A methionine on a β-strand sits in the middle of the site considered here, on a putative acetyltransferase from Hyphomonas. Around it lie other strand residues, including a leucine, a tryptophan and a proline, and loops bearing acidic side chains. The binder is a 66-residue minibinder that faces this surface with two helices. All effects on binding are predictions, obtained by evaluating computer-built interfaces, and neither structures nor outcomes are measured.

Target sequence: MIPPTLTTDRLILRPFEEADYPHAVAMWGDADVVRYIGGVTRSPQDVWFASVRGRGMWDVKGFGYWTVIDRETGTWLGEAGFSDFKRGMTPDLSEWPEAGWAFGRASWGRGIGSEVVKRMHAWLDETHPGKSVCIIDEANTASRRVAEKAGYMLWTMSALRDHPVTVYHRLP

Starting binder sequence: DEERELELWRTLMRFLRARRRWLRSRGASEEEIRRALRERAREYAAYFGLPYSDDDEDDVIAEVMR

Here is the predicted structure of the unmutated complex.
């Protein structure tokens, strides 16, 4: 599938490009960003493979990740999208698109997260009608709020490699 | 039914053990951990409709903290 470009009034959601890599490295190397997404910063190599995997998901599954850009300034703000991570957890999430998002400091306090997640789910509803899931660190109040605004509800509890997480689902 | 309830119990216990380990690795005191576990256990038992008495709570916390 050709990855779509999506827009909002102030954002562009487009596929990962190599020029985005240094920005992704900076975000994933920021301890405050990763505090509630596993708590461990990512190496530049891990960021590279994750970015390429998010791009490749489009070809394999028909959904994937977008890079989030400020439409007016061109500023790189973060990434968001859908994946199948083959996590090997209980419950098995592989049956449904799994939503995820991470935003750098330039986006904080501006409602960017809610705007992105709303827009990408409008796309999902059109192209992949059905249930979707996400996992959220139970202490991550900001991400829980973003998910709830998009229609997610708490489904169950779990753990991802010793991190307690909550699993949310969204029914169209 | 009894199978669904048993699975909910197993799920809750696994989650609380993971939460204990996480909080302990972050330097939380044993008292802070017990309080946090009680809070979450009550919240999730109520949310999922798991019968959960004060005696159940004492047993759960004792087992998780063991």
């Amino acid at each position: 599938m050709i990855p779509p470009t999506l827009t909002t009034d102030r954002l562009i959601l487009r596929p990962f490009e190599e020029a985005d890599y240094p920005h992704a490295v900076a975000m994933w190397g920021d301890a405050d960003v990763v505090r509630y997404i596993g708590g461990v910063t990512r190496s530049p190599q891990d960021v590279w493979f994750a970015s390429v995997r998010g791009r490749g998901m489009w070809d394999v599954k028909g959904f994937g990740y977008w890079t989030v850009i400020d439409r007016e300034t061109g500023t790189w703000l973060g990434e968001a999208g859908f994946s199948d991570f083959k996590r090997g957890m209980t419950p098995d999430l592989s049956e449904w698109p799994e939503a995820g998002w991470a935003f750098g400091r330039a986006s904080w306090g501006r409602g960017i997260g809610s705007e992105v997640v709303k827009r990408m789910h409008a796309w999902l509803d059109e192209t992949h009608p059905g249930k979707s899931v996400c996992i959220i660190d139970e202490a991550n109040t900001a991400s829980r709020r973003v998910a709830e605004k998009a229609g997610y509800m708490l489904w169950t509890m779990s753990a991802l490699r010793d991190h307690p997480v909550t699993v949310y689902h969204r029914l169209p | 039914d009894e199978e669904r309830e048993l699975e909910l119990w197993r799920t809750l216990m696994r989650f609380l053990r993971a939460r204990r380990r996480w909080l302990r690795s972050r330097g939380a005191s044993e008292e802070e951990i017990r309080r946090a576990l009680r809070e979450r256990a009550r919240e999730y038992a109520a949310y999922f409709g798991l019968p959960y008495s004060d005696d159940d709570e004492d047993d759960v916390i004792a087992e998780v903290m063991r």

The methionine is the target's M157. Every target residue discussed is numbered 90 or higher, so lower numbers always belong to the binder. Each trial alters the baseline, the best design so far, and is compared with it.

## Trial 1: positions 19 and 48

With R19S and F48A, the modelled interface deteriorates sharply. In the baseline, R19 on helix 1 forms a salt bridge with the target's E138 and rests on P164, while F48 on helix 2 covers the strand from L154 to M157. The variant has no reliable pose, plausibly because small side chains cannot span these gaps. The baseline stays.

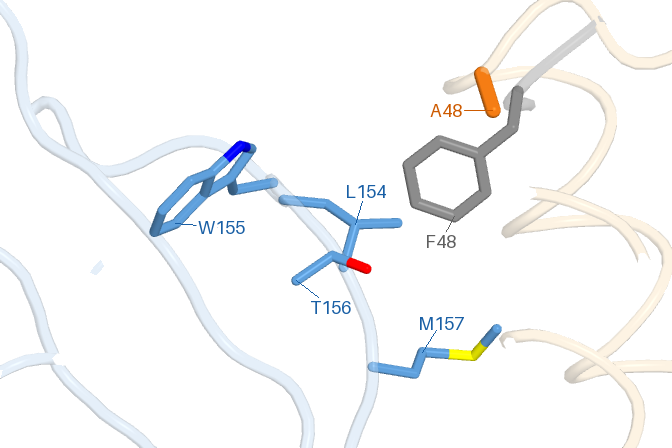
F48A beside target L154, W155, T156 and M157, with the old side chain gray, the new one orange and target residues blue. Dashes in these pictures mark polar contacts in a single prediction; some don't hold up in repeat predictions, and the text doesn't count them.

## Trial 2: position 44

Y44F alone greatly decreases predicted affinity and is dropped. Y44, on helix 2, lies against the target's L154 and M157. Only a hydroxyl is removed, yet the binder is no longer placed with confidence, which those packing contacts do not explain.

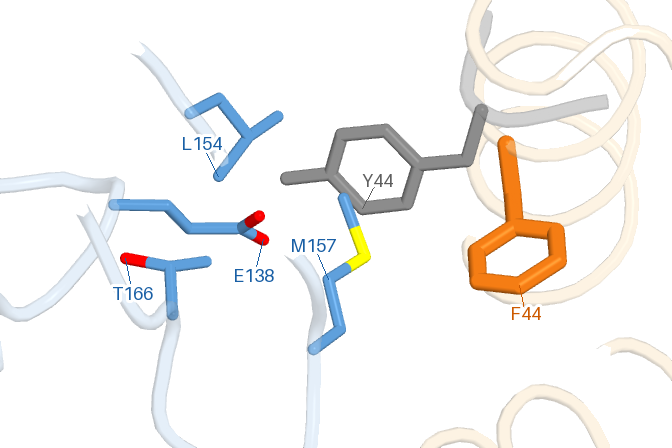
Y44F with target E138, L154, M157 and T166.

## Trial 3: positions 15 and 47

Pairing F15V with Y47F makes the modelled interface deteriorate badly. F15, on helix 1, touches the target's M157 and P164; Y47, on helix 2, rests on L154 and hydrogen-bonds to its backbone. Losing either the first ring or the second's hydroxyl could explain why no dependable pose emerges. Neither is kept.

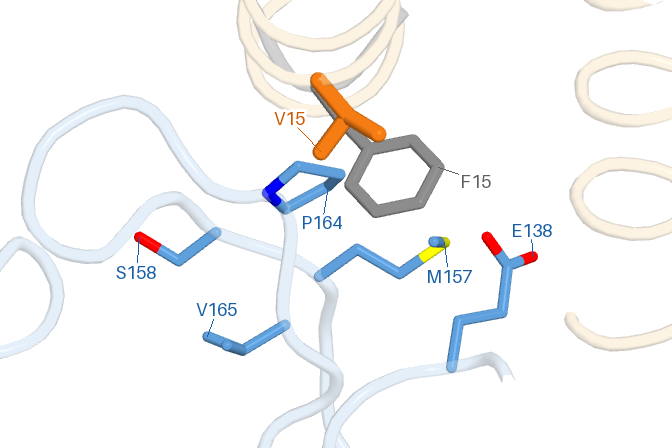
F15V with target E138, M157, S158, P164 and V165.

## Trial 4: positions 40 and 48

R40N and F48L bring a large decrease in predicted affinity. Asparagine lacks the charge for the salt bridge from R40, on helix 2, to the target's E138, and leucine offers the strand no flat aromatic face. The pose becomes uncertain, and the baseline stands.

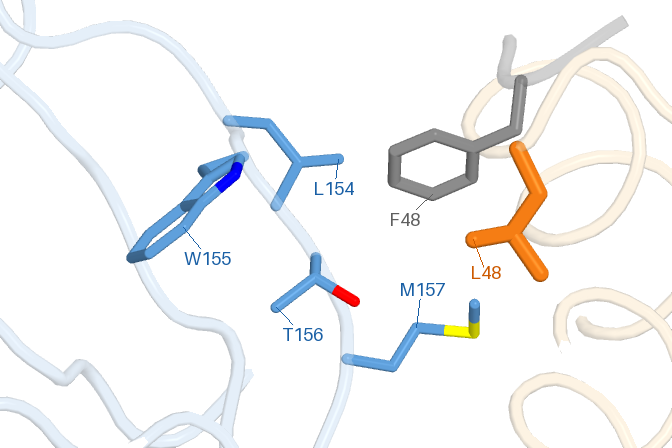
F48L, laid onto the earlier design's pose, with target L154, W155, T156 and M157.

## Trial 5: positions 11 and 19

With T11S and R19Y, the modelled interface improves greatly. On helix 1, S11 keeps threonine's contact with the target's M157 and adds a hydrogen bond to T156. Y19 gives up the salt bridge and lies against E138 and P164. Elsewhere, R4 hydrogen-bonds to the W155 backbone, L12 meets M157 and R14 meets T90, suggesting a better-seated helix. The two replacements share the credit and enter the baseline.

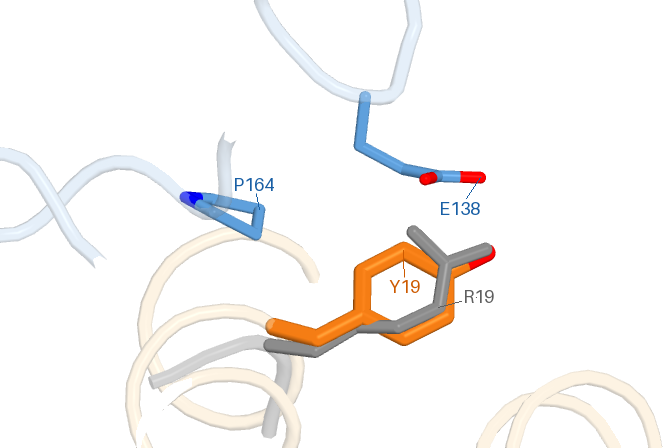
R19Y with target E138 and P164.

## Trial 6: positions 14 and 48

Predicted affinity decreases steeply with R14T and F48N, which are discarded. R14, on helix 1, stretches across the target's T90, S158 and A159. Threonine is much shorter, and asparagine puts a polar amide where F48 meets L154, W155 and M157. Either may be why no convincing pose forms.

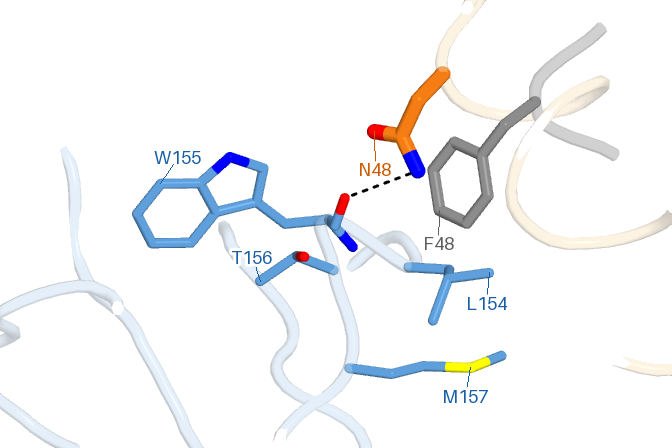
F48N with target L154, W155, T156 and M157.

## Trial 7: positions 8 and 44

L8F and Y44V cause a large deterioration of the modelled interface. On helix 1, L8 only grazes the target's T156 and M157, and F8 merely grazes T156. Y44 by now hydrogen-bonds to E138 and touches L154, M157 and T166; valine reaches only M157. R4 and S11 also lose their hydrogen bonds, hinting that helix 1 shifts. The baseline is unchanged.

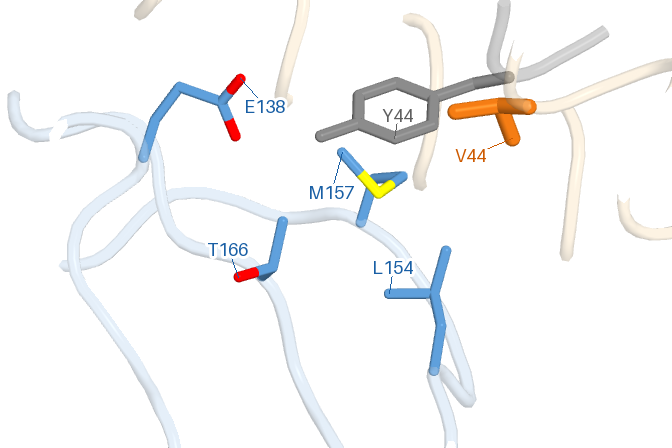
Y44V with target E138, L154, M157 and T166.

## Trial 8: position 22

W22R increases predicted affinity. The tryptophan, on helix 1, simply leans on the target's P164. Arginine retains that contact, forms salt bridges with D137 and E138, and hydrogen-bonds to H163. A long cation suits this acidic patch, apparently outweighing the lost Y44–E138 hydrogen bond and R14–A159 contact. R22 joins the baseline.

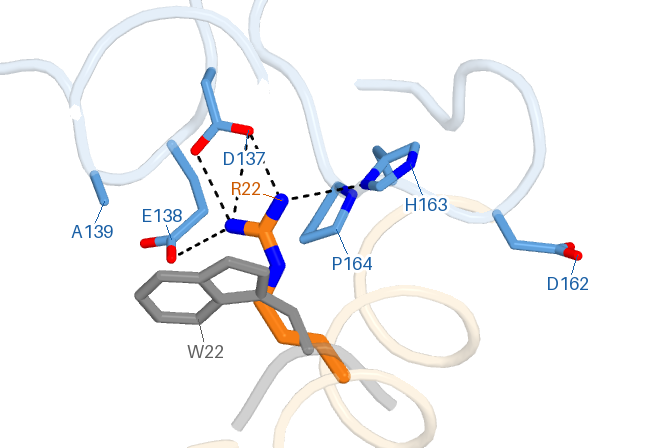
W22R with target D137, E138, A139, D162, H163 and P164.

## Trial 9: positions 15 and 21

The modelled interface deteriorates severely under F15A and R21N. F15 now nestles among the target's E138, M157, P164 and V165, a space alanine cannot fill. R21, on helix 1, pairs with D162, whose charge asparagine cannot match. No trustworthy pose remains, and both are set aside.

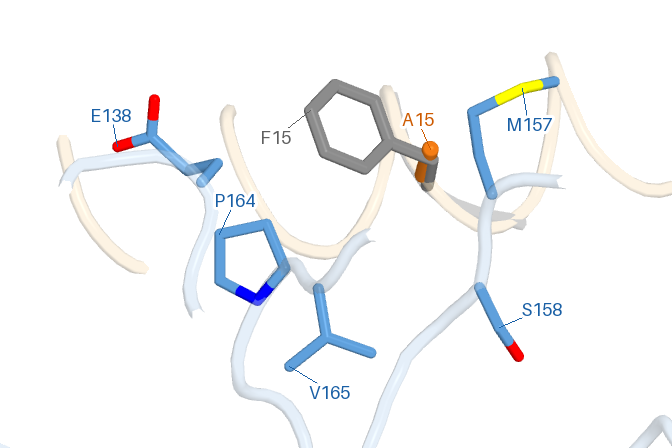
F15A, laid onto the earlier design's pose, with target E138, M157, S158, P164 and V165.

## Trial 10: position 48

F48V decreases predicted affinity and is not kept. Valine still touches the target's L154 and M157 but misses W155. F15 gains contact with S158, which does not appear to make up for the reduced cover of the strand.

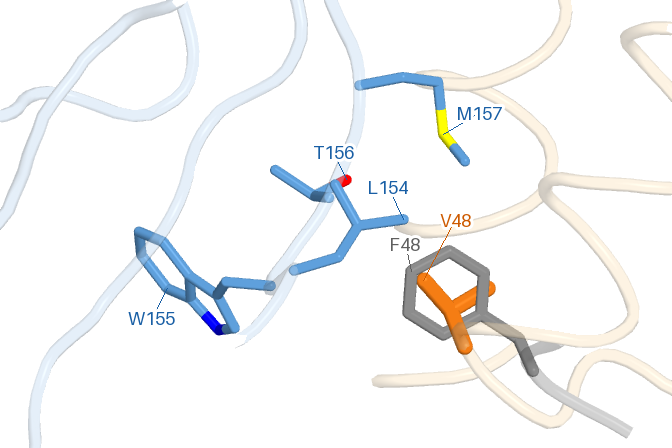
F48V with target L154, W155, T156 and M157.

## Trial 11: position 48

Under F48I, predicted affinity decreases drastically, so F48 stays. The ring's contacts with the target's L154, W155 and M157 give way to an unresolved pose. Hydrophobicity alone seems insufficient, though the contacts do not reveal why isoleucine fares worse than the smaller valine.

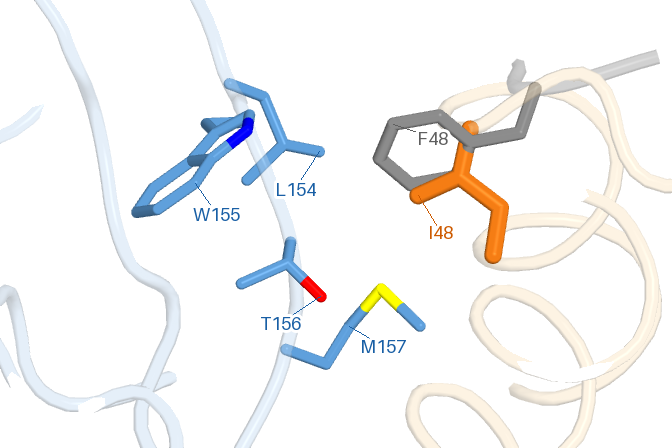
F48I with target L154, W155, T156 and M157.

## Trial 12: positions 14 and 19

R14S with Y19K makes the modelled interface deteriorate. Serine leaves the target's T90 and only brushes S158 and A159. K19 keeps P164 and forms a salt bridge with E138, but R22 loses its own, as though the cations compete. Y44 also leaves T166. Neither replacement is carried forward.

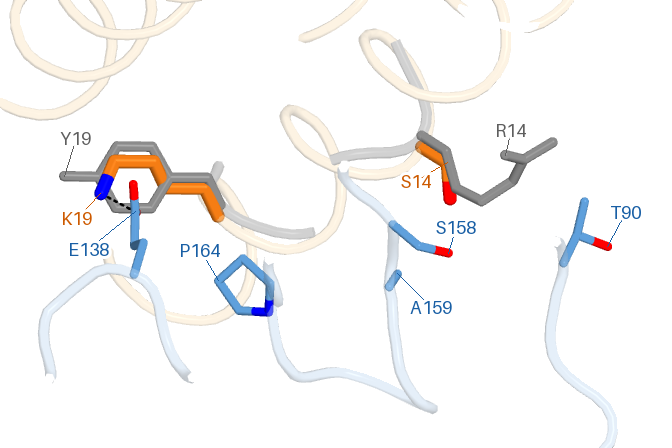
Y19K and R14S with target T90, E138, S158, A159 and P164.

## Trial 13: positions 15 and 21

F15A with R21V produces a steep decrease in predicted affinity and is rejected. The ring between the target's M157 and P164 is again removed, and valine cannot ion-pair with D162. The pose is unreliable, and the two losses cannot be separated.

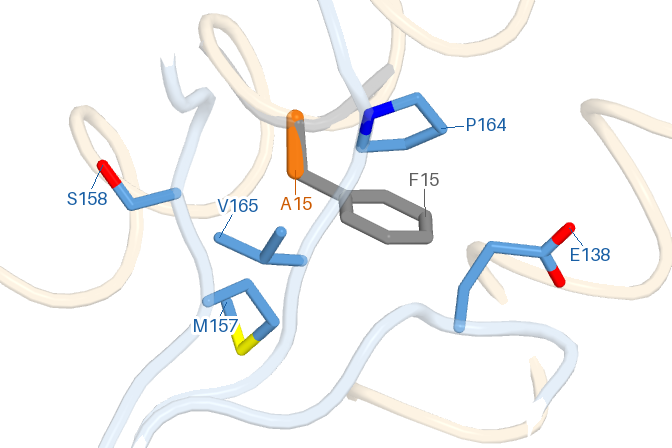
F15A, laid onto the earlier design's pose, with target E138, M157, S158, P164 and V165.

## Trial 14: positions 11 and 18

After S11G and A18G, the modelled interface deteriorates markedly. G11 has no hydroxyl for the target's T156 and hardly reaches M157. G18, also on helix 1, only skims D162 and P164, whereas alanine sits against the proline. R22 loses its hydrogen bond to H163, and glycines may also loosen the helix. The baseline holds.

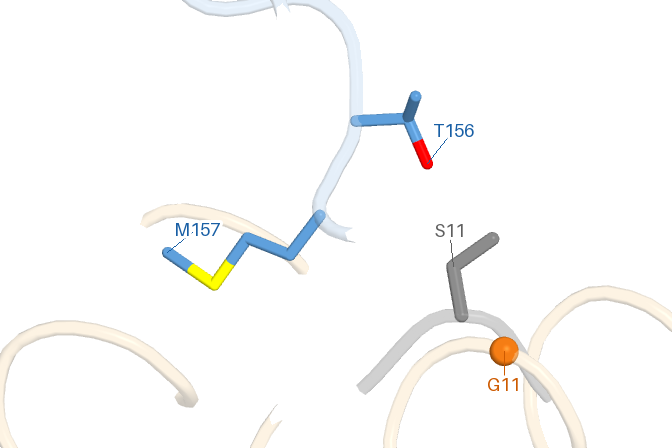
S11G with target T156 and M157.

## Trial 15: positions 14 and 15

Predicted affinity decreases heavily with R14P and F15L, and both are dropped. Proline removes the side chain lying on the target's T90 and S158 and tends to disrupt helices; leucine may fill the space by M157 and P164 less well than a ring. The binder finds no assured placement.

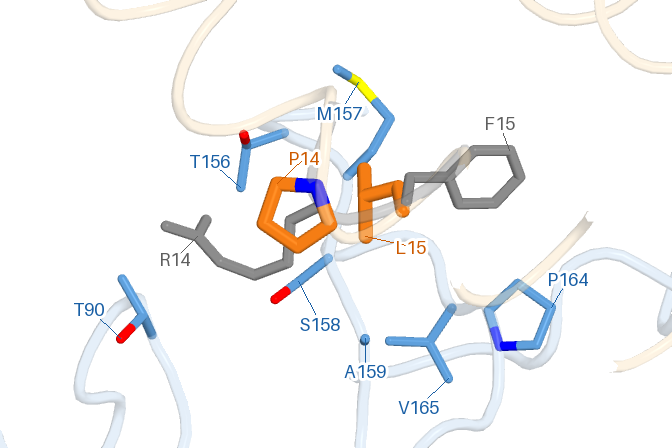
F15L and R14P, laid onto the earlier design's pose, with target T90, T156, M157, S158, A159, P164 and V165.

## Trial 16: positions 15 and 40

F15Y and R40Y lead to a major deterioration of the modelled interface. The binder adopts a different pose: Y15 hydrogen-bonds to the target's E148 and touches M153 and L154, while Y40, without the E138 salt bridge, meets M153 and H169 and hydrogen-bonds to the L154 backbone. These new contacts apparently cannot replace the old ones, and the baseline remains.

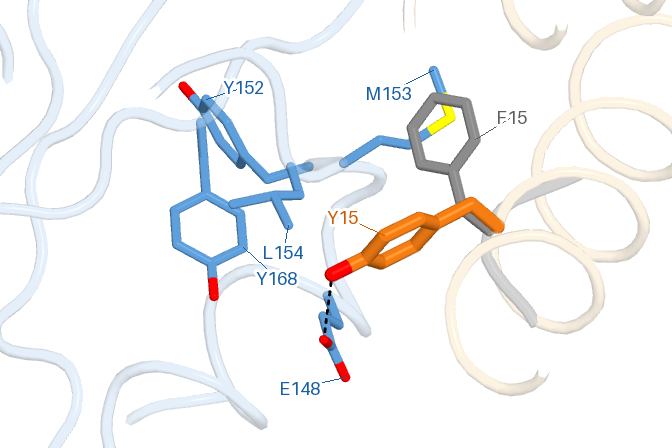
F15Y, with the old binder laid onto the new pose, beside target E148, Y152, M153, L154 and Y168.

## Trial 17: positions 4 and 22

R4E and R22Y decrease predicted affinity by a wide margin. E4, early in helix 1, loses arginine's hydrogen bond to the target's W155 backbone and finds no stable partner. Y22 keeps P164 but forfeits the polar links to D137, E138 and H163. At E138, Y44 regains its hydrogen bond while Y19 loses contact. Both arginines are retained.

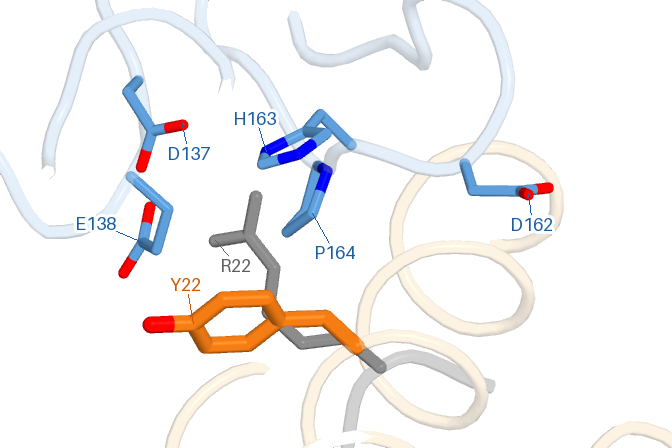
R22Y with target D137, E138, D162, H163 and P164.

## Trial 18: position 15

With F15S alone, the modelled interface deteriorates sharply. A small polar side chain replaces the ring amid the target's E138, M157, P164 and V165, and no credible pose survives. This isolates position 15 and suggests that its ring anchors the binder. F15 stays.

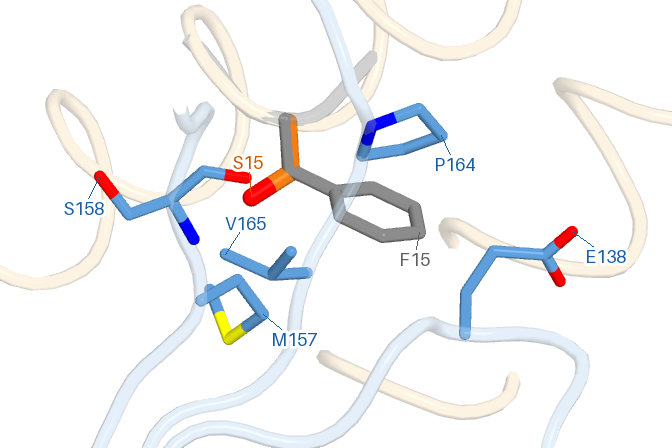
F15S, laid onto the earlier design's pose, with target E138, M157, S158, P164 and V165.

## Trial 19: positions 14 and 44

R14M and Y44F increase predicted affinity and are carried forward. M14 keeps the target's T90 but releases S158; F44 keeps M157 and trades L154 and T166 for T156. R4 now rests on W155, E7 on P91, and S11 hydrogen-bonds to the M157 backbone, although S11 and L12 stop packing against M157 and F15 leaves V165. Since Y44F alone fared badly in the starting design, its effect seems to depend on context, and neither replacement earns sole credit.

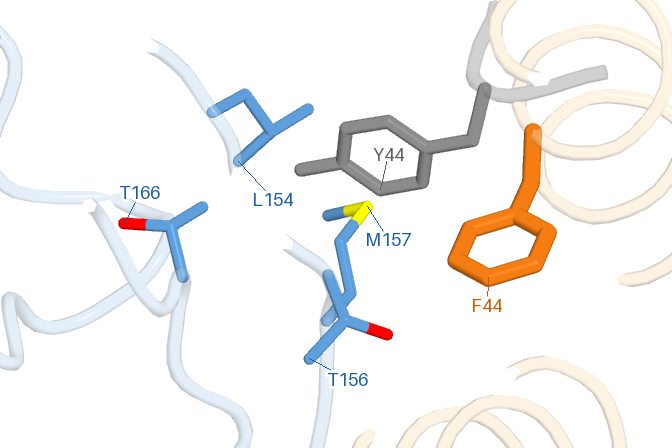
Y44F with target L154, T156, M157 and T166.

## What the target wants

The best design carries T11S, R14M, R19Y, W22R and Y44F. Its modelled interface is confident and greatly improved over the start.

Final binder sequence: DEERELELWRSLMMFLRAYRRRLRSRGASEEEIRRALRERAREFAAYFGLPYSDDDEDDVIAEVMR

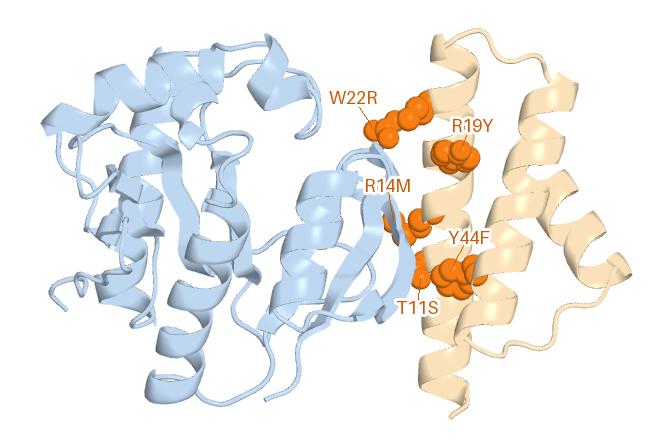
The whole final complex, with the target pale blue, the binder pale orange and side chains that differ from the start as orange spheres.

The predictions favor aromatic cover for the target's strands: F15 between M157 and P164, F48 over L154 to T156, and rings at 44 and 47 alongside. They also favor arginine at 22, facing the target's D137 and E138. These preferences are clearest at 15, 22 and 48, where single replacements support them.

Evidence from paired replacements favors keeping R21 at the target's D162, R40 at E138 and R4 at the W155 backbone. It also points to serine at 11 for hydrogen bonds along the strand, a long side chain at 14 to reach T90, alanine at 18 against P164, and tyrosine at 19 in preference to another cation.

The predictions disfavor small or aliphatic substitutes for F15 and F48, removal of the arginines facing acidic residues, and glycine or proline within helix 1.